# An antibody Fv against a charged, partly aromatic surface of glutaredoxin

The site on Glutaredoxin.1 from Actinomycetes posed a problem of mixed chemistry. A tryptophan, a proline and an isoleucine offered nonpolar surface, but they lay among arginines and acidic residues. A binder had to cover this patchwork while compensating any polar groups it took out of water.

Target sequence: MHDNDSDARVDRLTVYGASWCPDVRRSRALLDRTGIDYDYVDVEADSAAEERVRALQNGARRIPTLLWPDGSHLVEPSDDELSARLV

Starting Fv: VH: QVQLVQSGAEVKKPGSSVKVSCKASGGTFSDYAVSWVRQAPGQGLEYLGYIITKNGYTNYNEKFKGRVTITADKSTSTAYMELSSLRSEDTAVYYCARGSGGDFLDIFELDVWGQGTMVTVSS VL: DVVMTQSPLSLPVTLGQPASISCRSSQSLLDSDGNNQLNWFQQRPGQSPRRLIYKASNRDSGVPDRFSGSGSGTDFTLKISRVEAEDVGVYYCMQALRSLRTFGQGTKLEIK

This is the structural model for those sequences.
């Protein structure tokens, strides 16, 4: 059996970002308004998180990156895209 | 007062690359987004992308992804924009811009502009 | 993708008369702090752009009080109460909601 740990799983919606980024602040504000529980991870403080973000994006490091427990993710979503996923 | 001084005009052949510099003086260089904006002759302003000078994070307009690279050198307080695979439609004045304030939440403001660098792409 | 649309694209004005420029965004520019993230820039002939207005209605330092910005959400207006010869140039709106900015097409203000 071949396991690939690059497909790390999260227990709930996780937002990878950095506090200086307005796109991260915008997506978090949307999540906060909906009342959805999520984890926030600062990619500048956690090198493993930065590597995870790059793995999801073929080497890029765009933020926010949102990862769901089912392994699906969004990168830099519009509020419309994020809202549609939350339904 | 921070000032942005850009490198001089360039004439380039199609298929080559150009690298424009933007030197900041009279203020801090770290903790700002340095943005790059271009303007073709007689046309409007077009945003290319930015760099966060503290950590080197970049993001680019999708139209220019793969051809634009933005870098910064803290030791010289200079940001750079490199555009590769040049075409005649890349003929434009290229501007750098950034914020003048010290507030962390204002790092993306565009209230200080460089003088512009004319890049002409012709055979 | 936030698309910014200006009208008119050409604006001939008689000296001393008011001018009004419209800017519409494809998405609301209202952020979670209640600020409308819309900037206005002026570009005089042969010069770099100059920011006039930020957060829809705040004048930058040194900008004459004849310039005012208004609007909310998706619809914004720049007004010049009495146009002067030095106001000739191109005016741009820009969304500042997303880190990757986008500009409107520009409005060329001319003295007729």
């Amino acid at each position: 059996m071949h396991d690939n740990d690059s497909d790390a799983r999260v227990d709930r919606l996780t937002v990878y970002g950095a506090s200086w980024c307005p796109d991260v602040r915008r997506s978090r504000a949307l999540l906060d308004r909906t009342g959805i529980d999520y984890d926030y991870v600062d990619v500048e403080a956690d090198s493993a998180a930065e590597e995870r973000v790059r793995a999801l994006q073929n080497g890029a490091r765009r933020i926010p990156t949102l990862l769901w427990p089912d392994g699906s993710h969004l990168v830099e979503p519009s509020d419309d895209e994020l809202s549609a996923r939350l339904v | 007062q921070v000032q942005l001084v850009q490198s001089g005009a360039e004439v380039k052949k199609p298929g080559s690359s150009v690298k424009v510099s933007c030197k900041a003086s009279g203020g801090t260089f770290s903790d700002y987004a340095v943005s790059w904006v271009r303007q073709a002759p007689g046309q409007g302003l077009e945003y290319l992308g930015y760099i966060i000078t503290k950590n080197g994070y970049t993001n680019y307009n999708e139209k220019f992804k793969g051809r634009v690279t933005i870098t910064a050198d803290k030791s010289t307080s200079t940001a750079y924009m490199e555009l590769s695979s040049l075409r005649s439609e890349d003929t434009a004045v290229y501007y750098c811009a950034r914020g003048s304030g010290g507030d962390f939440l204002d790092i993306f403001e565009l209230d200080v502009w460089g003088q512009g660098t004319m890049v002409t792409v012709s055979s | 993708d936030v698309v910014m649309t200006q009208s008119p694209l050409s604006l001939p004005v008689t000296l001393g008369q008011p001018a009004s420029i419209s800017c519409r965004s494809s998405q609301s520019l209202l952020d979670s702090d209640g600020n409308n993230q819309l900037n206005w820039f002026q570009q005089r002939p042969g010069q770099s752009p100059r920011r006039l207005i930020y957060k829809a209605s705040n004048r930058d330092s040194g900008v004459p009080d004849r310039f005012s910005g208004s609007g909310s959400g998706t619809d914004f207006t720049l007004k010049i109460s009495r146009v002067e010869a030095e106001d000739v140039g191109v005016y741009y709106c820009m969304q500042a909601l997303r880190s990757l900015r986008t500009f409107g097409q520009g409005t060329k203000l001319e003295i007729k």

All structures and changes in binding described here came from computation, and none was measured. Residues are numbered sequentially along each chain rather than by an antibody scheme, and VH and VL mark the binder's heavy and light domains. Each mutant was made from, and compared with, the best design so far, called the working design.

## CDR-L3 and CDR-H2 at the target's carboxylates

The first mutant was VL Ser99Lys. In CDR-L3, the serine lay against target Pro22 and hydrogen-bonded to target Asp23 through both backbone and side chain. The mutant ranked far worse than the start, and no reliable binding arrangement emerged. Although lysine complements an aspartate in charge, it was probably too long to take over the hydroxyl's close-range bond.

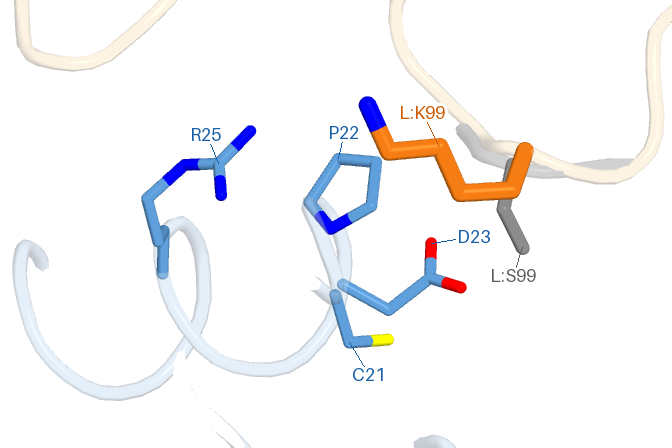
VL Ser99Lys is laid onto the earlier pose near target Cys21, Pro22, Asp23 and Arg25, with the old side chain gray, the new one orange and target residues blue. Each close-up shows one of several predicted models, with close polar atoms joined by dashes; the text counts only contacts that most of the models share.

VH Asn59Trp replaced a CDR-H2 asparagine that hydrogen-bonded to target Glu76. The result was a large predicted loss. The Fv could not be placed with confidence, so the tryptophan's contacts were unknown, but a bulky indole may have been unable to reproduce the small amide's bond.

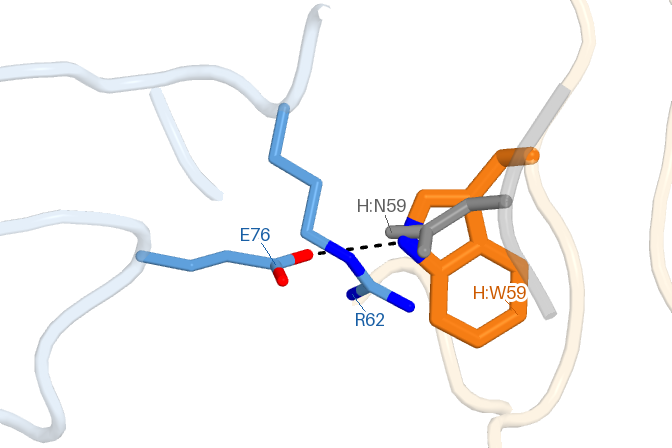
VH Asn59Trp is shown with target Arg62 and Glu76.

VH Asn59Phe exchanged the same partner of target Glu76 for a phenyl ring. Predicted affinity was far lower, again with an uncertain pose. The two aromatic replacements together suggested that this position needed a compact polar group beside the carboxylate.

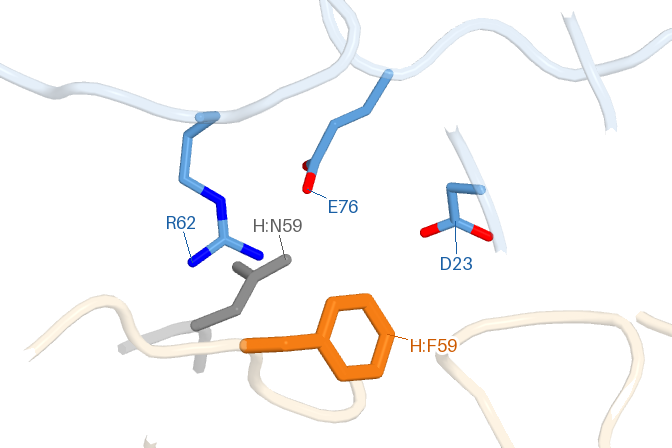
VH Asn59Phe is shown with target Asp23, Arg62 and Glu76.

VL Ser99Phe returned to the serine that met target Pro22 and Asp23. It was predicted to destabilize the complex severely and gave no dependable model. A phenyl ring can stack on proline, but here it removed a hydrogen-bond donor and probably crowded the aspartate.

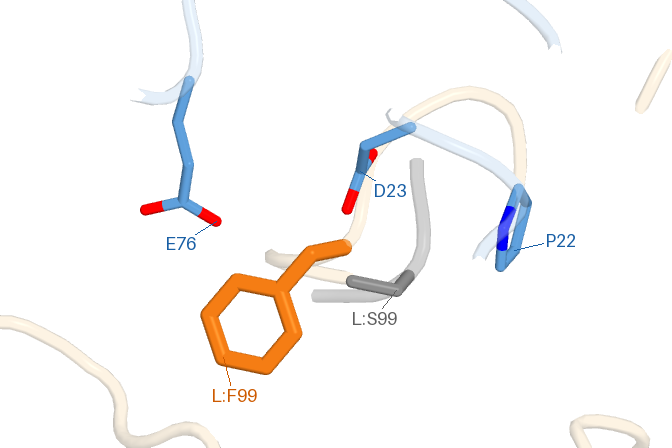
VL Ser99Phe is overlaid on the earlier pose beside target Pro22, Asp23 and Glu76.

## The VH loops around target Trp20 and Arg61

VH Phe104Tyr added a hydroxyl to a CDR-H3 ring that rested on target Trp20. The replacement was predicted to be harmless but brought no gain, and it was not kept. The tyrosine had no consistent contact with the target, while VH Ile107 came against Trp20. That neighbor may have compensated, suggesting that the ring's contact was replaceable.

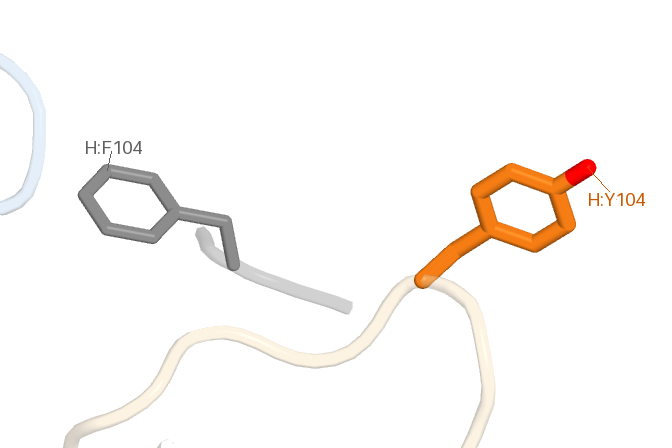
VH Phe104Tyr is shown with the old binder laid onto the new pose and no target residue near enough to draw.

VH Tyr57Asp altered a CDR-H2 residue that touched target Trp20, Arg61, Arg62 and Ile63 and hydrogen-bonded to the Ile63 backbone. This mutant ranked far worse, and its position on the target was unresolved. Any attraction to the arginines apparently could not make up for losing a broad aromatic surface and the hydroxyl at its tip.

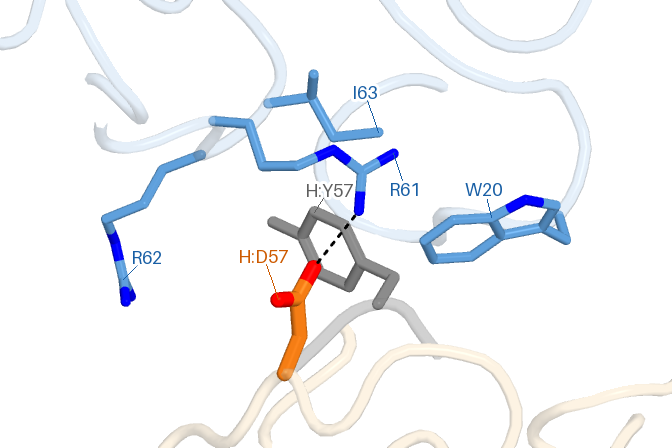
VH Tyr57Asp is shown among target Trp20, Arg61, Arg62 and Ile63.

VH Gly56Asp put the same acid one position earlier, where glycine made a backbone hydrogen bond to target Arg61. It gave a predicted gain and became the working design. The backbone bond persisted, and target Arg62 gained hydrogen bonds from the VH Thr58 backbone and from VH Asn59, which also leaned against it. A close approach between the positive charges of VH Lys65 and target Arg62 disappeared. The aspartate formed no salt bridge in the model, so it may have helped by making the loop more negative near the arginines, or by settling its conformation, while leaving VH Tyr57 intact.

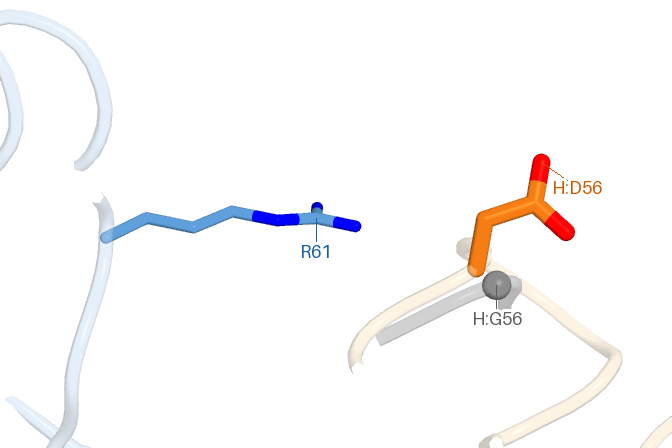
VH Gly56Asp is shown beside target Arg61.

## Charges facing target Glu44 and Arg26

The next mutant combined VH Lys54Arg/VL Arg98Tyr. The CDR-H2 lysine only grazed target Glu44, while the CDR-L3 arginine lay against target Arg26, bringing like charges together. The pair was predicted to be very harmful and was dropped. VH Arg54 formed a salt bridge with Glu44 and VL Tyr98 kept contact with Arg26, but the pose shifted and VH Asn59 lost its hydrogen bond to target Arg62. The new contacts looked reasonable and did not explain so large a loss, which could not be assigned to either replacement alone.

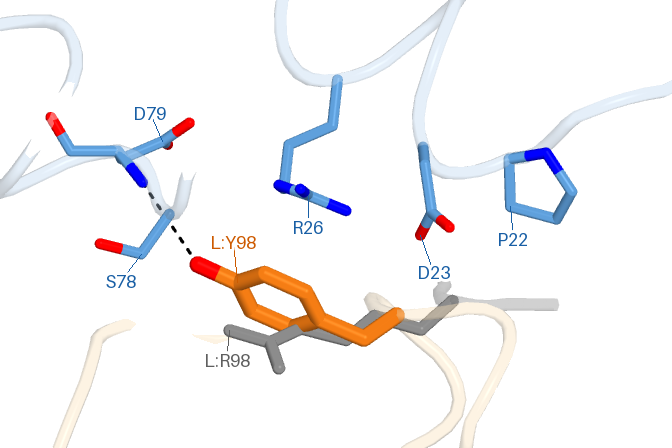
VL Arg98Tyr is shown with target Pro22, Asp23, Arg26, Ser78 and Asp79.

VH Asn55Arg/Phe104Gly changed CDR-H2 and CDR-H3 together. The asparagine hydrogen-bonded to target Glu44 and, through its backbone, to target Arg61; in the working design, the phenylalanine touched target Ser19. Predicted affinity was higher, and both replacements were carried forward with VH Asp56.

VH Arg55 kept the backbone bond, formed a salt bridge with target Glu44 and lay along target Trp20, while VH Gly104 made no lasting contact. Arginine plausibly suited this spot because its long, flat-ended side chain could meet both an indole and a carboxylate, although its effect was not separated from the glycine's. The predicted gain came even though target Arg62 lost its hydrogen bonds to VH Thr58 and Asn59 and was again close to VH Lys65.

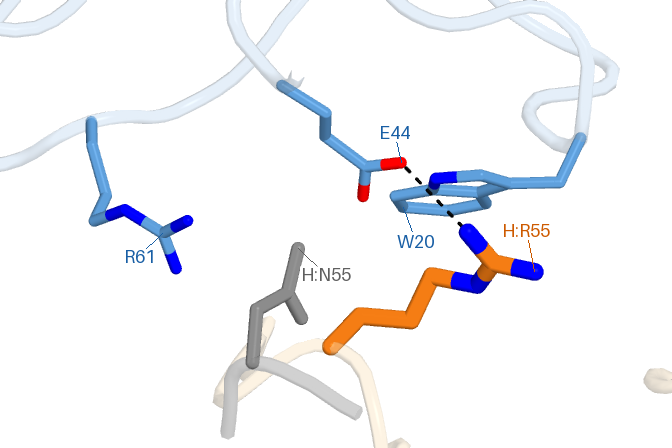
VH Asn55Arg is shown with target Trp20, Glu44 and Arg61.

## The stretch from target Trp20 to Asp23

VH Tyr57Leu/VL Ser99Phe made two hydroxyl-bearing residues nonpolar. The tyrosine contacted target Trp20, Arg62 and Ile63 and bonded to the Ile63 backbone, and the serine bonded to target Asp23. A large predicted loss followed, with no trustworthy pose. The phenylalanine had already been strongly unfavorable alone in the starting design, so this mutant said little about leucine itself.

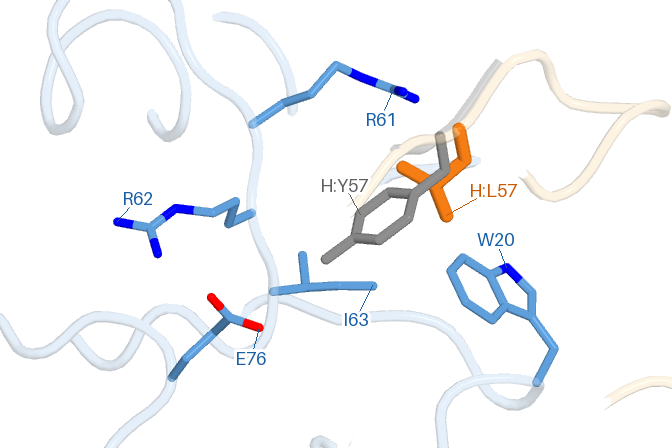
VH Tyr57Leu is laid onto the earlier pose among target Trp20, Arg61, Arg62, Ile63 and Glu76.

VH Tyr50Lys/Phe108Tyr changed a CDR-H2 tyrosine with no regular target contact and a CDR-H3 phenylalanine that covered target Trp20 and Pro22. The mutant ranked far worse and could not be positioned reliably. The lysine may have disturbed packing that supported the loops, or the new hydroxyl may have been buried without a partner. The paired replacements left both possibilities open.

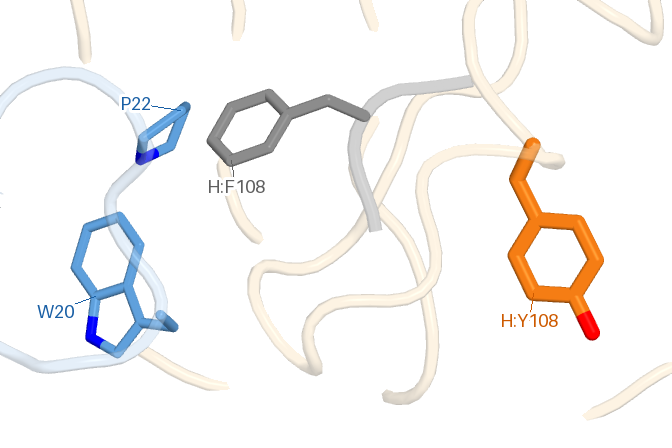
VH Phe108Tyr is overlaid on the earlier pose next to target Trp20 and Pro22.

VL Ser99Gly removed the side chain from the serine that hydrogen-bonded to target Asp23. It was predicted to destabilize the complex greatly. Glycine only brushed target Pro22 and Asp23, and VH Tyr57 lost its contact with target Arg62 and its bond to the Ile63 backbone. New contacts, including a salt bridge from VL Arg98 to target Asp23, did not compensate. Because glycine added no bulk, crowding could not explain every loss at this position. The missing hydroxyl, common to lysine, phenylalanine and glycine, was the likelier shared cause.

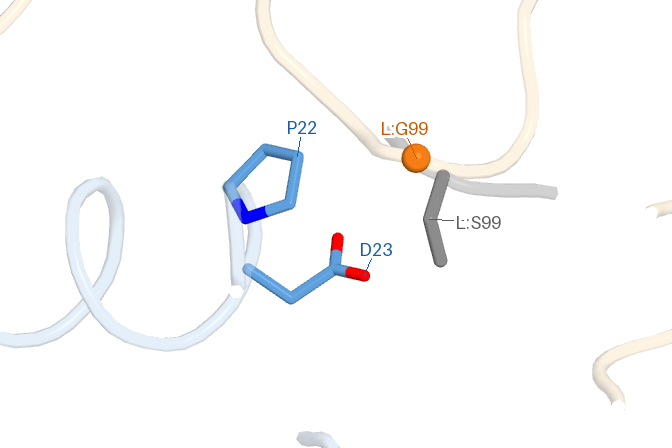
VL Ser99Gly is shown with target Pro22 and Asp23.

## CDR-L3 near target Arg26, and the VH aromatics

VL Arg98Ser shortened the arginine that, in the working design, touched target Ser78 and sat near the like charge of target Arg26. The replacement was predicted to stabilize the complex and joined the working design. The serine made only glancing contact with target Pro22, Asp23 and Arg26, but the Fv moved. VL Gln27 came against target Asp79 and hydrogen-bonded to it, the VH Thr58 backbone regained its bond to target Arg62, and VH Lys65 was no longer close to that arginine.

Relief of repulsion and bulk probably let the surrounding residues seat better. Tyrosine had also removed the charge here, but it was much larger and had come with a second replacement.

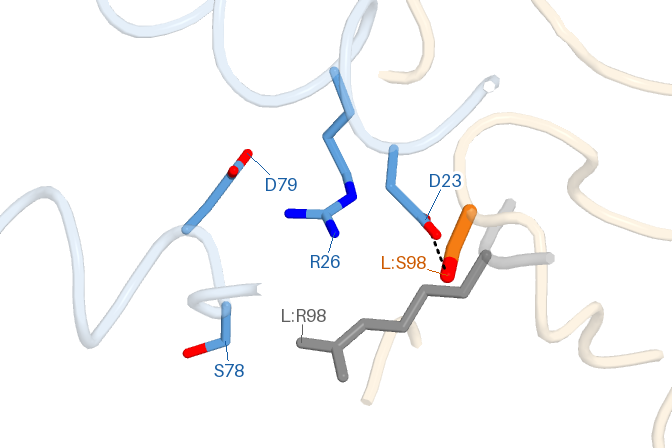
VL Arg98Ser is shown with target Asp23, Arg26, Ser78 and Asp79.

VH Phe108Leu/VL Leu97Asp replaced the ring over target Trp20 and Pro22 and a CDR-L3 leucine resting on target Arg26. Predicted affinity was much lower. VH Leu108 still reached the same residues, and VL Asp97 made a backbone hydrogen bond to Arg26 but no salt bridge. Some contacts appeared elsewhere, yet VH Asn59 lost its bond to target Glu76 and VL Gln27 left target Asp79. Reduced nonpolar coverage at either position could have been responsible, since an arginine offers packing surface as well as charge.

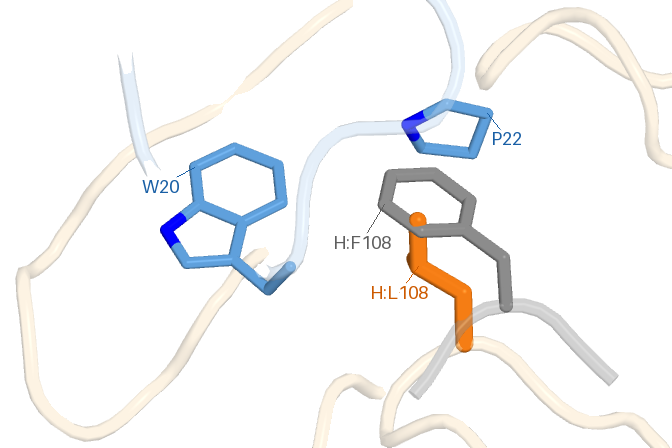
VH Phe108Leu is shown against target Trp20 and Pro22.

VH Tyr57Trp enlarged the ring that lay among target Trp20, Arg62 and Ile63 and bonded to the Ile63 backbone. The mutant ranked far worse. In a shifted pose, the indole touched target Trp20, Val43, Glu50, Arg61 and Ile63 but lacked that backbone bond. VH Arg55 traded its Trp20 contact and Glu44 salt bridge for other contacts with target Glu44, and VH Thr58 lost its bond to target Arg62. The larger ring seemed to gain reach at the expense of well-aligned polar interactions.

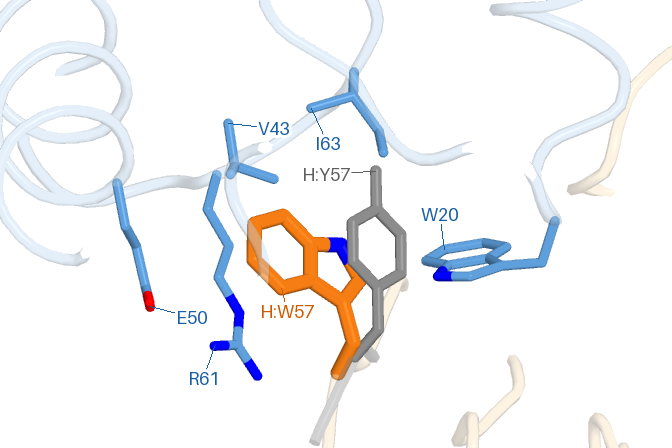
VH Tyr57Trp is shown with the old binder laid onto the new pose, near target Trp20, Val43, Glu50, Arg61 and Ile63.

## The whole interface

The best design carried VH Asn55Arg/Gly56Asp/Phe104Gly and VL Arg98Ser. It ranked far better than the start, and its interface was predicted with confidence.

Final Fv: VH: QVQLVQSGAEVKKPGSSVKVSCKASGGTFSDYAVSWVRQAPGQGLEYLGYIITKRDYTNYNEKFKGRVTITADKSTSTAYMELSSLRSEDTAVYYCARGSGGDGLDIFELDVWGQGTMVTVSS VL: DVVMTQSPLSLPVTLGQPASISCRSSQSLLDSDGNNQLNWFQQRPGQSPRRLIYKASNRDSGVPDRFSGSGSGTDFTLKISRVEAEDVGVYYCMQALSSLRTFGQGTKLEIK

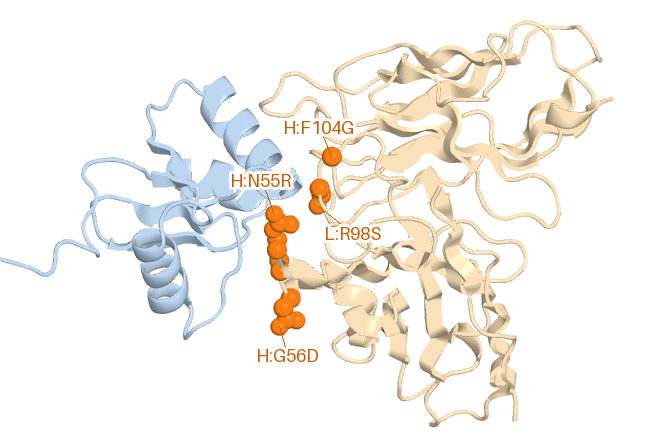
The final complex is shown with the target pale blue, the binder pale orange and the side chains that differ from the start as orange spheres.

The predictions favored a nonpolar cover for target Trp20, built from VH Ile52, Tyr57, Ile107 and Phe108, with Phe108 also meeting target Pro22. At VH 57 they favored tyrosine, which combined ring packing with a bond to the target's Ile63 backbone. A ring at VH 104 appeared dispensable.

Around that core, they favored small hydrogen-bond donors: serine at VL 99 for target Asp23 and asparagine at VH 59 for target Glu76. They also favored aspartate at VH 56 near target Arg61, a small neutral residue at VL 98 near target Arg26 and, in company with VH Gly104, arginine at VH 55 between target Trp20 and Glu44. VL Leu97 lay on target Arg26. In CDR-L1, which was never varied, VL Asp31 formed a salt bridge with target Arg25, VL Ser32 met the same helix, and VL Gln27 bonded to target Asp79.

The predictions argued against aromatic bulk at VH 59, losing the hydroxyl at VL 99, exchanging VH Tyr57 for an acid or a larger ring, and leaving an arginine at VL 98 beside target Arg26. Overall, they favored adjusting charge around the core while preserving its close-fitting rings and short polar side chains.